Target, a response regulator from Gilvimarinus (possibly just one domain of it): MMSKETILLVEDNADDAELALLSLKHISGDYHIQLVTDGEQALEYLYAQGRYASRPIEQKPALVLLDINLPHGNGLSVLQRMRASAEHHQTPVLILTTSDELTDLVQTRQLGANSYLQKTVDFRHFTSRLHQELNHWLARAS

Starting design, a 63-residue minibinder: MSRRRRRLLSREQWDNLDEIFPELRSWLEERFGEGYRRKLSRREVYQFLKAFLREQRERRARR

Folding the sequences together gives this model.
Amino acid sequence: MMSKETILLVEDNADDAELALLSLKHISGDYHIQLVTDGEQALEYLYAQGRYASRPIEQKPALVLLDINLPHGNGLSVLQRMRASAEHHQTPVLILTTSDELTDLVQTRQLGANSYLQKTVDFRHFTSRLHQELNHWLARAS
Amino acid sequence: MSRRRRRLLSREQWDNLDEIFPELRSWLEERFGEGYRRKLSRREVYQFLKAFLREQRERRARR
Repeated sequence: MMSKETILLVEDNADDAELALLSLKHISGDYHIQLVTDGEQALEYLYAQGRYASRPIEQKPALVLLDINLPHGNGLSVLQRMRASAEHHQTPVLILTTSDELTDLVQTRQLGANSYLQKTVDFRHFTSRLHQELNHWLARAS
Repeated sequence: MSRRRRRLLSREQWDNLDEIFPELRSWLEERFGEGYRRKLSRREVYQFLKAFLREQRERRARR
């Protein structure tokens, strides 16, 4: 059986995580979704350290969905660490945000985010945008 | 001054939510009455959708 591509979802709010997971289920691609709830866990999973030291190489994230509003304000530091490392320098990062403020979006792009998805009650629109972004960054045929 | 602070969901947006979350309509009617679509802003609906999901998750965990 071939391994599915792994998407790392970094989201501390269980309800927001459930909505994101539901969107991913509506998308026709087969993905392994790993949920972590803060920046420390995200880094441990990304670099197979700590509680994720036994993470199989096949489950190395091919893309990260990152909520930058994590506990202790460490969401942007995850992105910074990824771009400073050879291992994840080019790994796609999509920012999950409630913000549509231009300053926040510019900052995340300057730090190397590939795109963003605004969390919204318009679930169908969010799912459509997520599907488009996954296809684009994972180079999947539509 | 303009009155642009409250945004309501469109009919289509509500229809999409009811399709995806079929128990949501009754959950909201029970708590806010049949007129809830005219009362709740997009932001409020997002918060109550999260409360609904939490309640559903808690119900599943009791089994």

The site on the target combined an acidic helical stretch (Asp15, Asp16, Glu18), nonpolar side chains (Leu19, Leu22, Val121, Phe123) and polar neighbors such as His26, Lys119, Thr120, Asp122 and Arg124. The binder's third helix faced the acidic stretch, while its first helix lay against target residues 122 to 124. Every structure and binding effect here was computed from models of the interface, and none was measured.

Each candidate added swaps to the baseline, the best design up to that point. Swaps always refer to binder residues.

## Candidate 1

As long as Asp18Glu + Ile20Glu was included, the binder was predicted to outbind the starting design. Both swaps sat in the first helix, where position 18 made no steady contact before or after. Ile20 had rested on the target's Phe123. Glu20 kept that contact and also hydrogen-bonded to the target's His26, while binder Phe21 picked up Phe123. Glutamate can pack with its stem and accept a hydrogen bond at its tip, which may explain the gain, though neither swap was tested alone. This became the baseline.

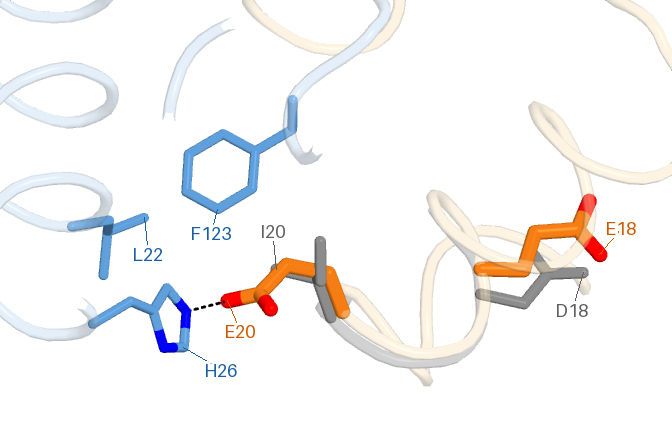
Ile20Glu and Asp18Glu with target Leu22, His26 and Phe123, showing old side chains in gray, new ones in orange and target residues in blue. Each close-up shows one of several predicted models, with close polar atoms joined by dashes; the text goes by what most predictions agree on, which may be fewer bonds.

## Candidate 2

What Gln13Met + Asn16Arg + Val45Ala + Tyr46Arg did, basically, was cut predicted binding sharply. In the baseline's first helix, Gln13 had hydrogen-bonded to target Asp122 and Asn16 had lain against target Arg124. In the third, Val45 and Tyr46 had both touched target Val121. The candidate had no reliable docked position, so its new contacts were unknown. Methionine may have forfeited the hydrogen bond, and Arg16 may have been repelled by Arg124. The baseline stayed.

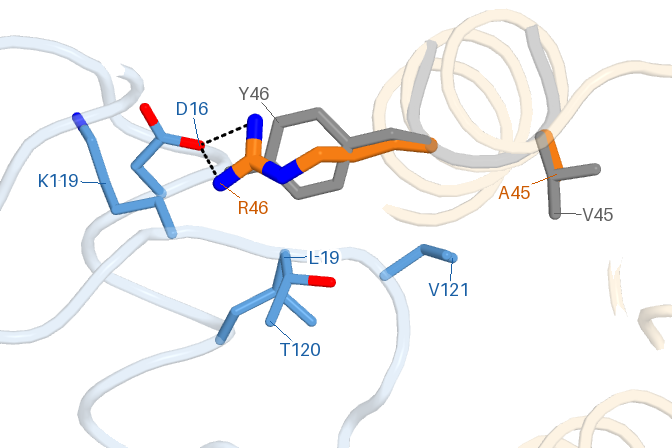
Tyr46Arg and Val45Ala with target Asp16, Leu19, Lys119, Thr120 and Val121.

## Candidate 3

With Arg3Pro + Arg11Pro, the binder was expected to bind about as tightly as the baseline. Neither position, one in the opening loop and one early in the first helix, touched the target steadily before or after. Binder Leu17 gained contact with target Val121. Proline often fits loops and helix starts, which may be why it was tolerated. The swaps were not kept.

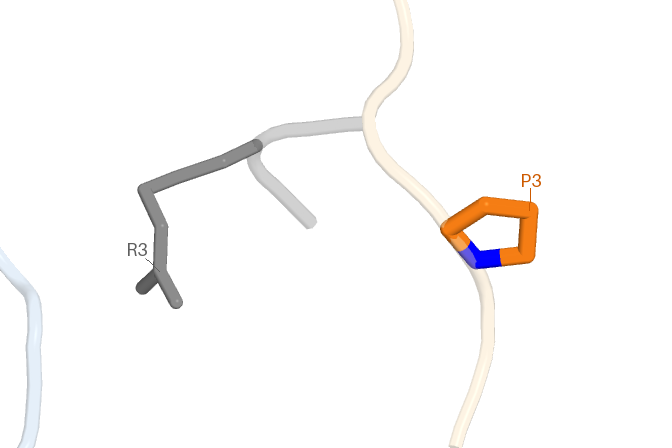
Arg3Pro, with the old binder laid onto the new pose and no target residue near enough to draw.

## Candidate 4

When Leu9Pro + Ser10Thr + Arg37Val + Tyr46Arg was modeled, the complex was strongly destabilized, and the binder could not be placed with confidence. Loop residues Ser10 and Arg37 had made no steady contact, but Leu9, also in a loop, had leaned on target Val121. Proline could have disturbed that packing or the backbone, though no single swap could be blamed. The baseline was unchanged.

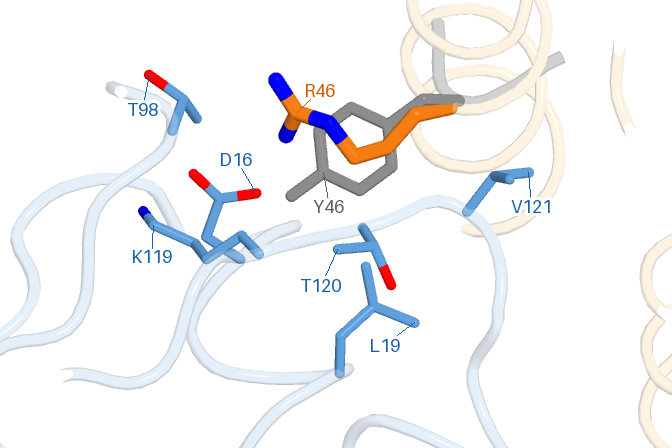
Tyr46Arg with target Asp16, Leu19, Thr98, Lys119, Thr120 and Val121.

## Candidate 5

A binder carrying Leu9Tyr + Arg54Gln was predicted to fall far short of the baseline, and its pose was uncertain. Tyrosine may have been too bulky for Leu9's place against target Val121. In the third helix, neutral glutamine could not reproduce Arg54's salt bridge to target Asp15. Either could have mattered, and both were dropped.

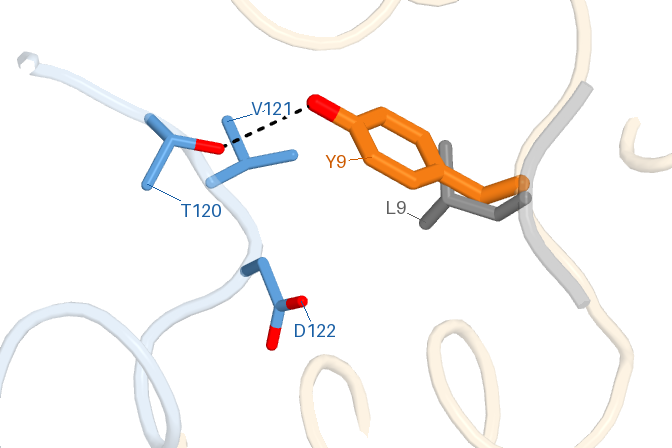
Leu9Tyr with target Thr120, Val121 and Asp122.

## Candidate 6

The effect of Gln13Arg + Tyr46Thr was a steep drop in predicted binding. No dependable pose emerged. Gln13's hydrogen bond to target Asp122 may have needed a geometry that arginine could not match, despite its favorable charge. Threonine was probably too short to cover what Tyr46 had reached on the target: a hydrogen bond to Asp16 and packing on Leu19, Thr120 and Val121. The baseline held.

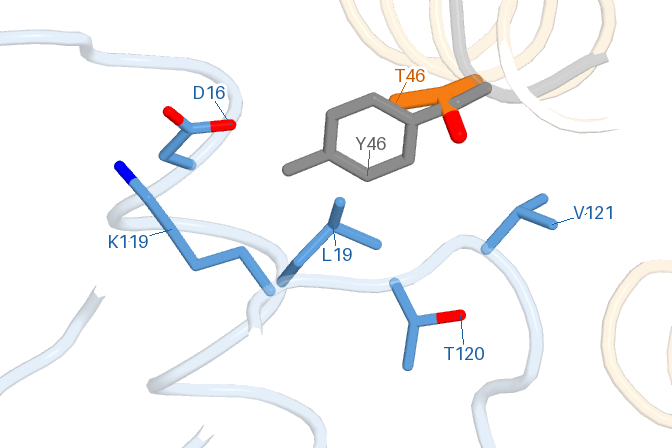
Tyr46Thr with target Asp16, Leu19, Lys119, Thr120 and Val121.

## Candidate 7

With Glu20Val + Arg42Gln, binding was expected to be about as tight as before. Val20 still touched target Phe123 but lost His26. In the third helix, Gln42 kept Arg42's packing on target Val121 without its hydrogen bond to Thr120. Binder Phe21 traded target Phe123 for Leu19. Losing these hydrogen bonds had no clear cost, which cautioned against crediting the His26 bond alone for candidate 1. Neither swap was adopted.

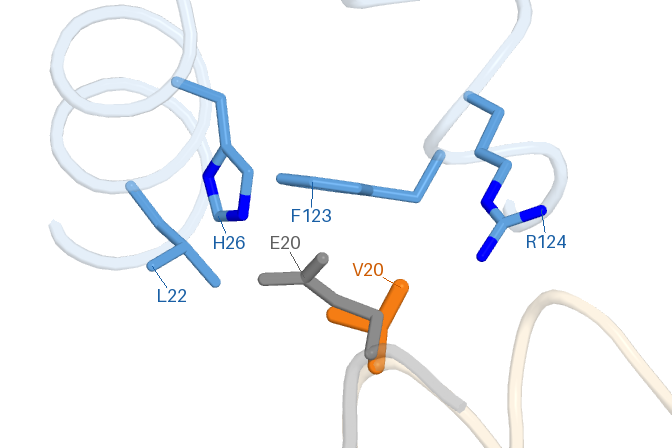
Glu20Val with target Leu22, His26, Phe123 and Arg124.

## Candidate 8

When Arg3Lys + Phe21Ile + Leu49Met + Leu53Val was modeled, the stability of the complex was essentially unaffected. Position 3 stayed clear of the target. Ile21, in the loop after the first helix, kept target Phe123 but lost Leu22. In the third helix, flexible Met49 reached beyond target Leu19 to Val121 and Phe123, and Val53 held Glu18 and Leu19 while adding Asp15. These nonpolar replacements seemed to redistribute packing without improving it, and none was carried forward.

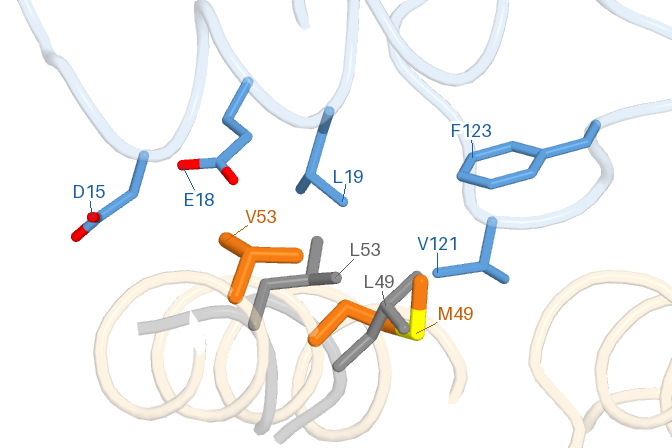
Leu53Val and Leu49Met with target Asp15, Glu18, Leu19, Val121 and Phe123.

## Candidate 9

As long as Leu49Met + Arg54Gln was present, the binder was predicted to underperform the baseline badly, with no trustworthy pose. Leu49 had packed against target Leu19, and methionine had been tolerated there in candidate 8. Suspicion therefore fell on Arg54Gln, shared with candidate 5, and the loss of its charge pairing with target Asp15. The baseline remained.

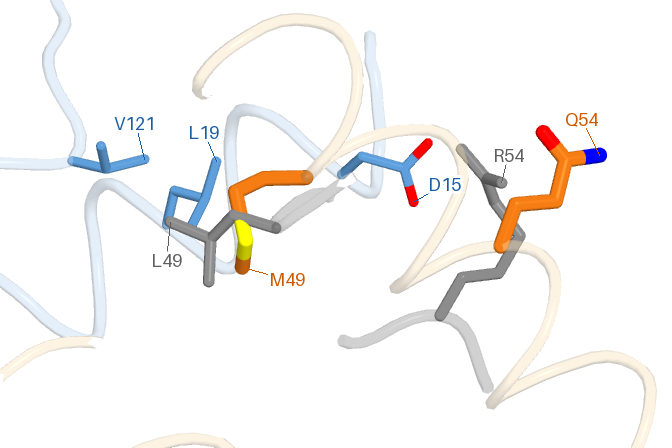
Leu49Met and Arg54Gln with target Asp15, Leu19 and Val121.

## Candidate 10

What Val45Ala + Tyr46Arg did was boost predicted binding. Ala45 only grazed target Val121, and binder Arg42 lost its packing there. Arg46 gave up Tyr46's contact with target Leu19 but turned the hydrogen bond to Asp16 into a salt bridge, while lying along Lys119, Thr120 and Val121. That bridge plausibly outweighed the like charge of Lys119, and the smaller alanine may have made room.

The pair became part of the baseline. It had also appeared in candidate 2, so that loss traced to adding Gln13Met + Asn16Arg.

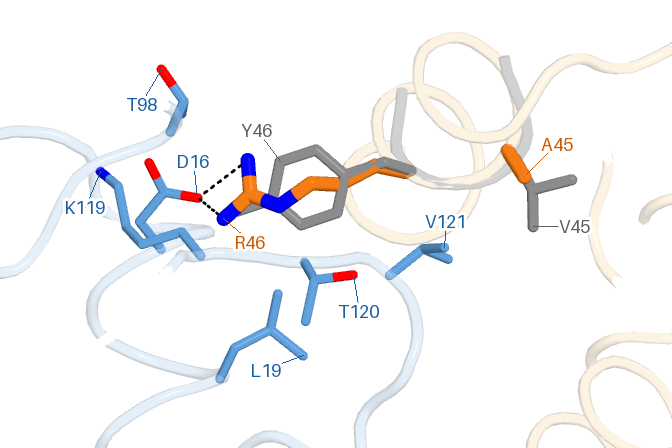
Tyr46Arg and Val45Ala with target Asp16, Leu19, Thr98, Lys119, Thr120 and Val121.

## Candidate 11

With Leu9Glu + Arg42Ile, the binder was expected to bind far less tightly, and its placement was unresolved. Arg42 had by now only brushed target Thr120, Val121 and Asp122. Glu9 replaced a nonpolar partner of Val121 with a negative charge near the target's Asp122, a plausible liability, although isoleucine at 42 could also have contributed. Both swaps were discarded.

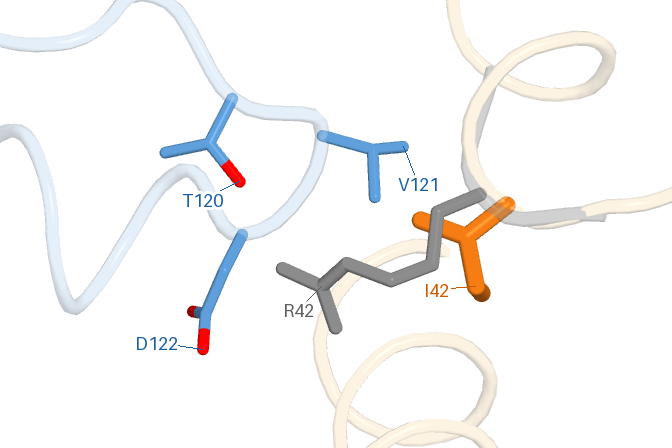
Arg42Ile with target Thr120, Val121 and Asp122.

## Candidate 12

When Arg42Val + Arg54Lys was modeled, the complex was greatly destabilized. Val42, like Arg42, made only glancing target contact, and binder Leu49 gained target Val121. The clearest loss was at Lys54, which scarcely reached target Asp15 and formed no salt bridge. This suggested that positive charge alone was not enough, and that arginine's reach and broad tip mattered, though Val42 was not ruled out. The baseline stood.

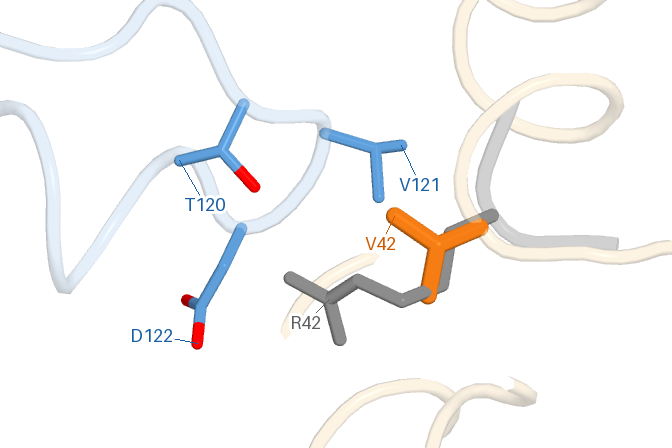
Arg42Val with target Thr120, Val121 and Asp122.

## Candidate 13

A binder with Leu17Ile + Glu19Gln was predicted to trail the baseline by a wide margin, and no convincing pose was found. Both swaps were in the first helix. Leu17 had only skimmed target Val121 and Phe123, whereas Glu19 had formed a salt bridge with target Arg124. Removing that charge was the more obvious explanation, though isoleucine's branching might also have strained the helix. Neither was retained.

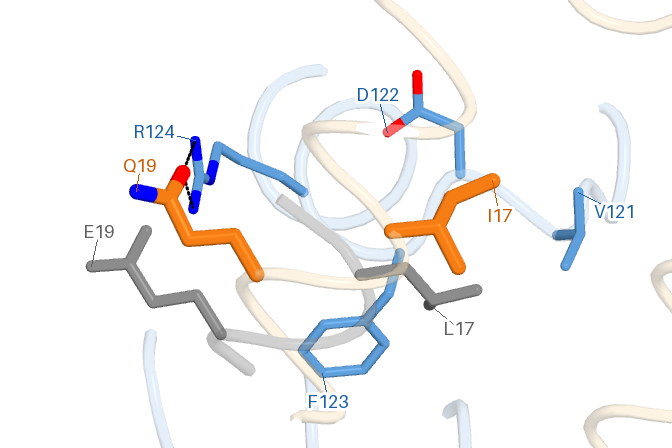
Leu17Ile and Glu19Gln with target Val121, Asp122, Phe123 and Arg124.

## Candidate 14

What Gln13Leu + Asn16Ser + Glu19Gln + Arg46Ser did was reduce predicted binding severely, leaving the docking uncertain. All the original residues had polar partners on the target: Gln13 with Asp122, Asn16 and Glu19 with Arg124, and Arg46 with Asp16. The replacements were nonpolar, shorter or uncharged, so several anchors probably weakened together. The baseline was kept.

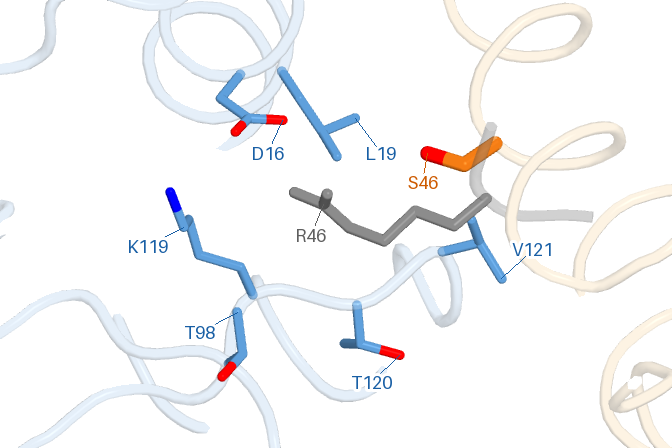
Arg46Ser with target Asp16, Leu19, Thr98, Lys119, Thr120 and Val121.

## Candidate 15

With Phe21Ile + Arg46Gln, much weaker binding was expected. Ile21 kept target Phe123 and lost Leu22, as it had in candidate 8 without overall harm. Gln46 retained only target Val121, losing the salt bridge to Asp16 and the packing along Lys119 and Thr120. Position 46 was thus the likelier cause, even though glutamine removed the like charge beside Lys119. The swaps were set aside.

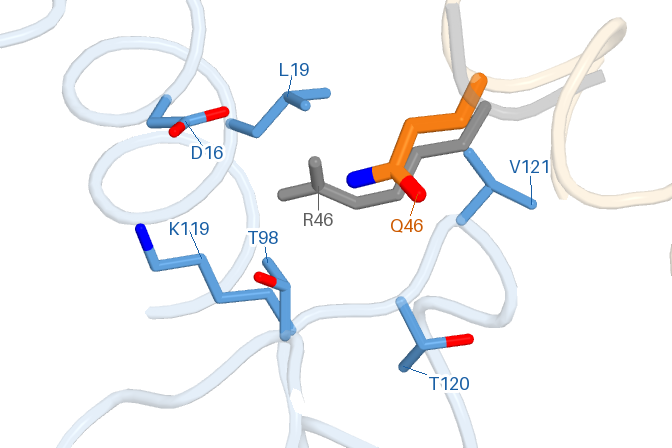
Arg46Gln with target Asp16, Leu19, Thr98, Lys119, Thr120 and Val121.

## Candidate 16

When Arg5Ser + Glu30Arg + Leu53Val + Gln56Arg was modeled, the complex was stabilized. Positions 5 and 30, in the opening loop and second helix, had no steady target contact either way. Val53 packed on target Glu18 and Leu19 just as leucine had. Gln56 had made no lasting contact, but Arg56 formed a salt bridge with target Glu18, and binder Lys50 added packing on target Asp16. Extending the third helix's positive face along the acidic stretch was the likeliest benefit, though it was not isolated. All four swaps entered the baseline.

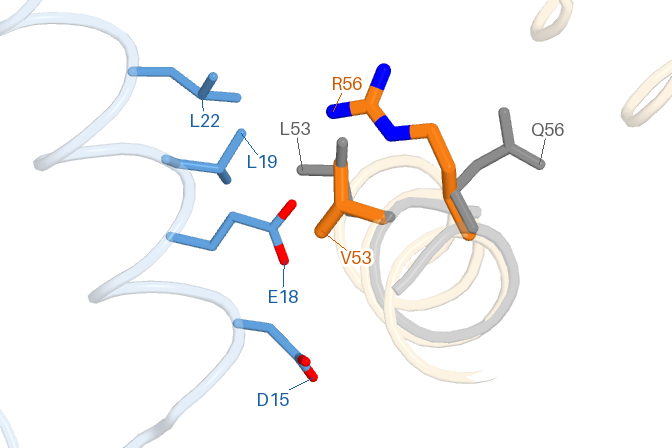
Leu53Val and Gln56Arg with target Asp15, Glu18, Leu19 and Leu22.

## Candidate 17

As long as Met1Ser + Phe21Leu + Lys50Pro + Arg57Gln was included, the binder was predicted to do far worse than the baseline, and it lacked a credible pose. Met1 had made no steady contact, while Phe21 had covered target Leu19, Leu22 and Phe123. Lys50 had formed a salt bridge with target Asp16, and Arg57 with Asp15 and Glu18. Besides removing those charges, the swaps put proline inside the third helix, where it could have kinked the binding face. The baseline did not change.

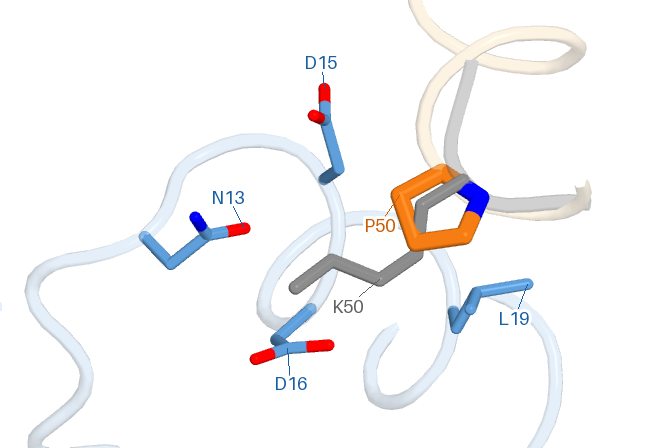
Lys50Pro, with the variant laid onto the earlier design's pose beside target Asn13, Asp15, Asp16 and Leu19.

## The final design

Candidate 16 was the best overall, combining its own swaps with those of candidates 1 and 10. It had a confidently modeled interface and was predicted to bind far better than the starting design.

Final sequence: MSRRSRRLLSREQWDNLEEEFPELRSWLERRFGEGYRRKLSRREARQFLKAFVRERRERRARR

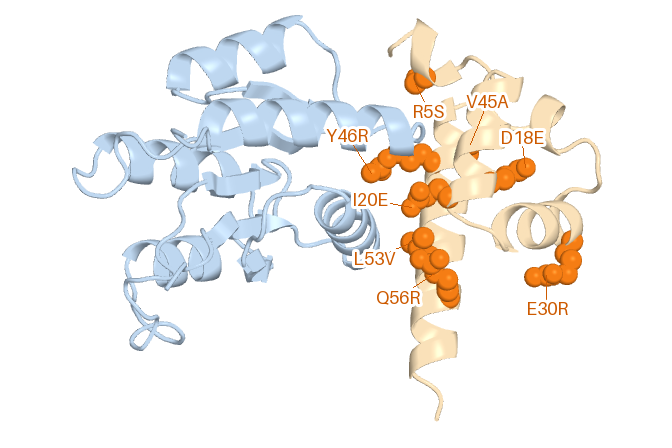
The final complex, with the target pale blue, the binder pale orange and side chains that differ from the start as orange spheres.

## What this target wants

The predictions favored long, positive side chains on the binder's third helix, facing the target's acidic stretch. Arg46 and Lys50 paired with Asp16, Arg54 and Arg57 with Asp15, and Arg56 and Arg57 with Glu18. Arg46, adopted together with Ala45, also hydrogen-bonded to the backbone of target Lys119 in the final model.

On the first helix, they favored keeping Gln13 for target Asp122, and Asn16 and negatively charged Glu19 for target Arg124. Position 20 needed to rest on target Phe123, with glutamate or valine serving comparably. Nonpolar side chains at binder positions 9, 21, 49 and 53 covered the target's Leu19, Leu22, Val121 and Phe123, and the last three tolerated some changes in shape.

The predictions disfavored candidates that replaced Leu9, Gln13, Asn16 or Arg54 (even with lysine), neutralized Glu19, put a shorter neutral residue at 46 or a branched nonpolar one at 42, or placed proline within the third helix. Every such swap came with others, so these cautions were inferred from combinations.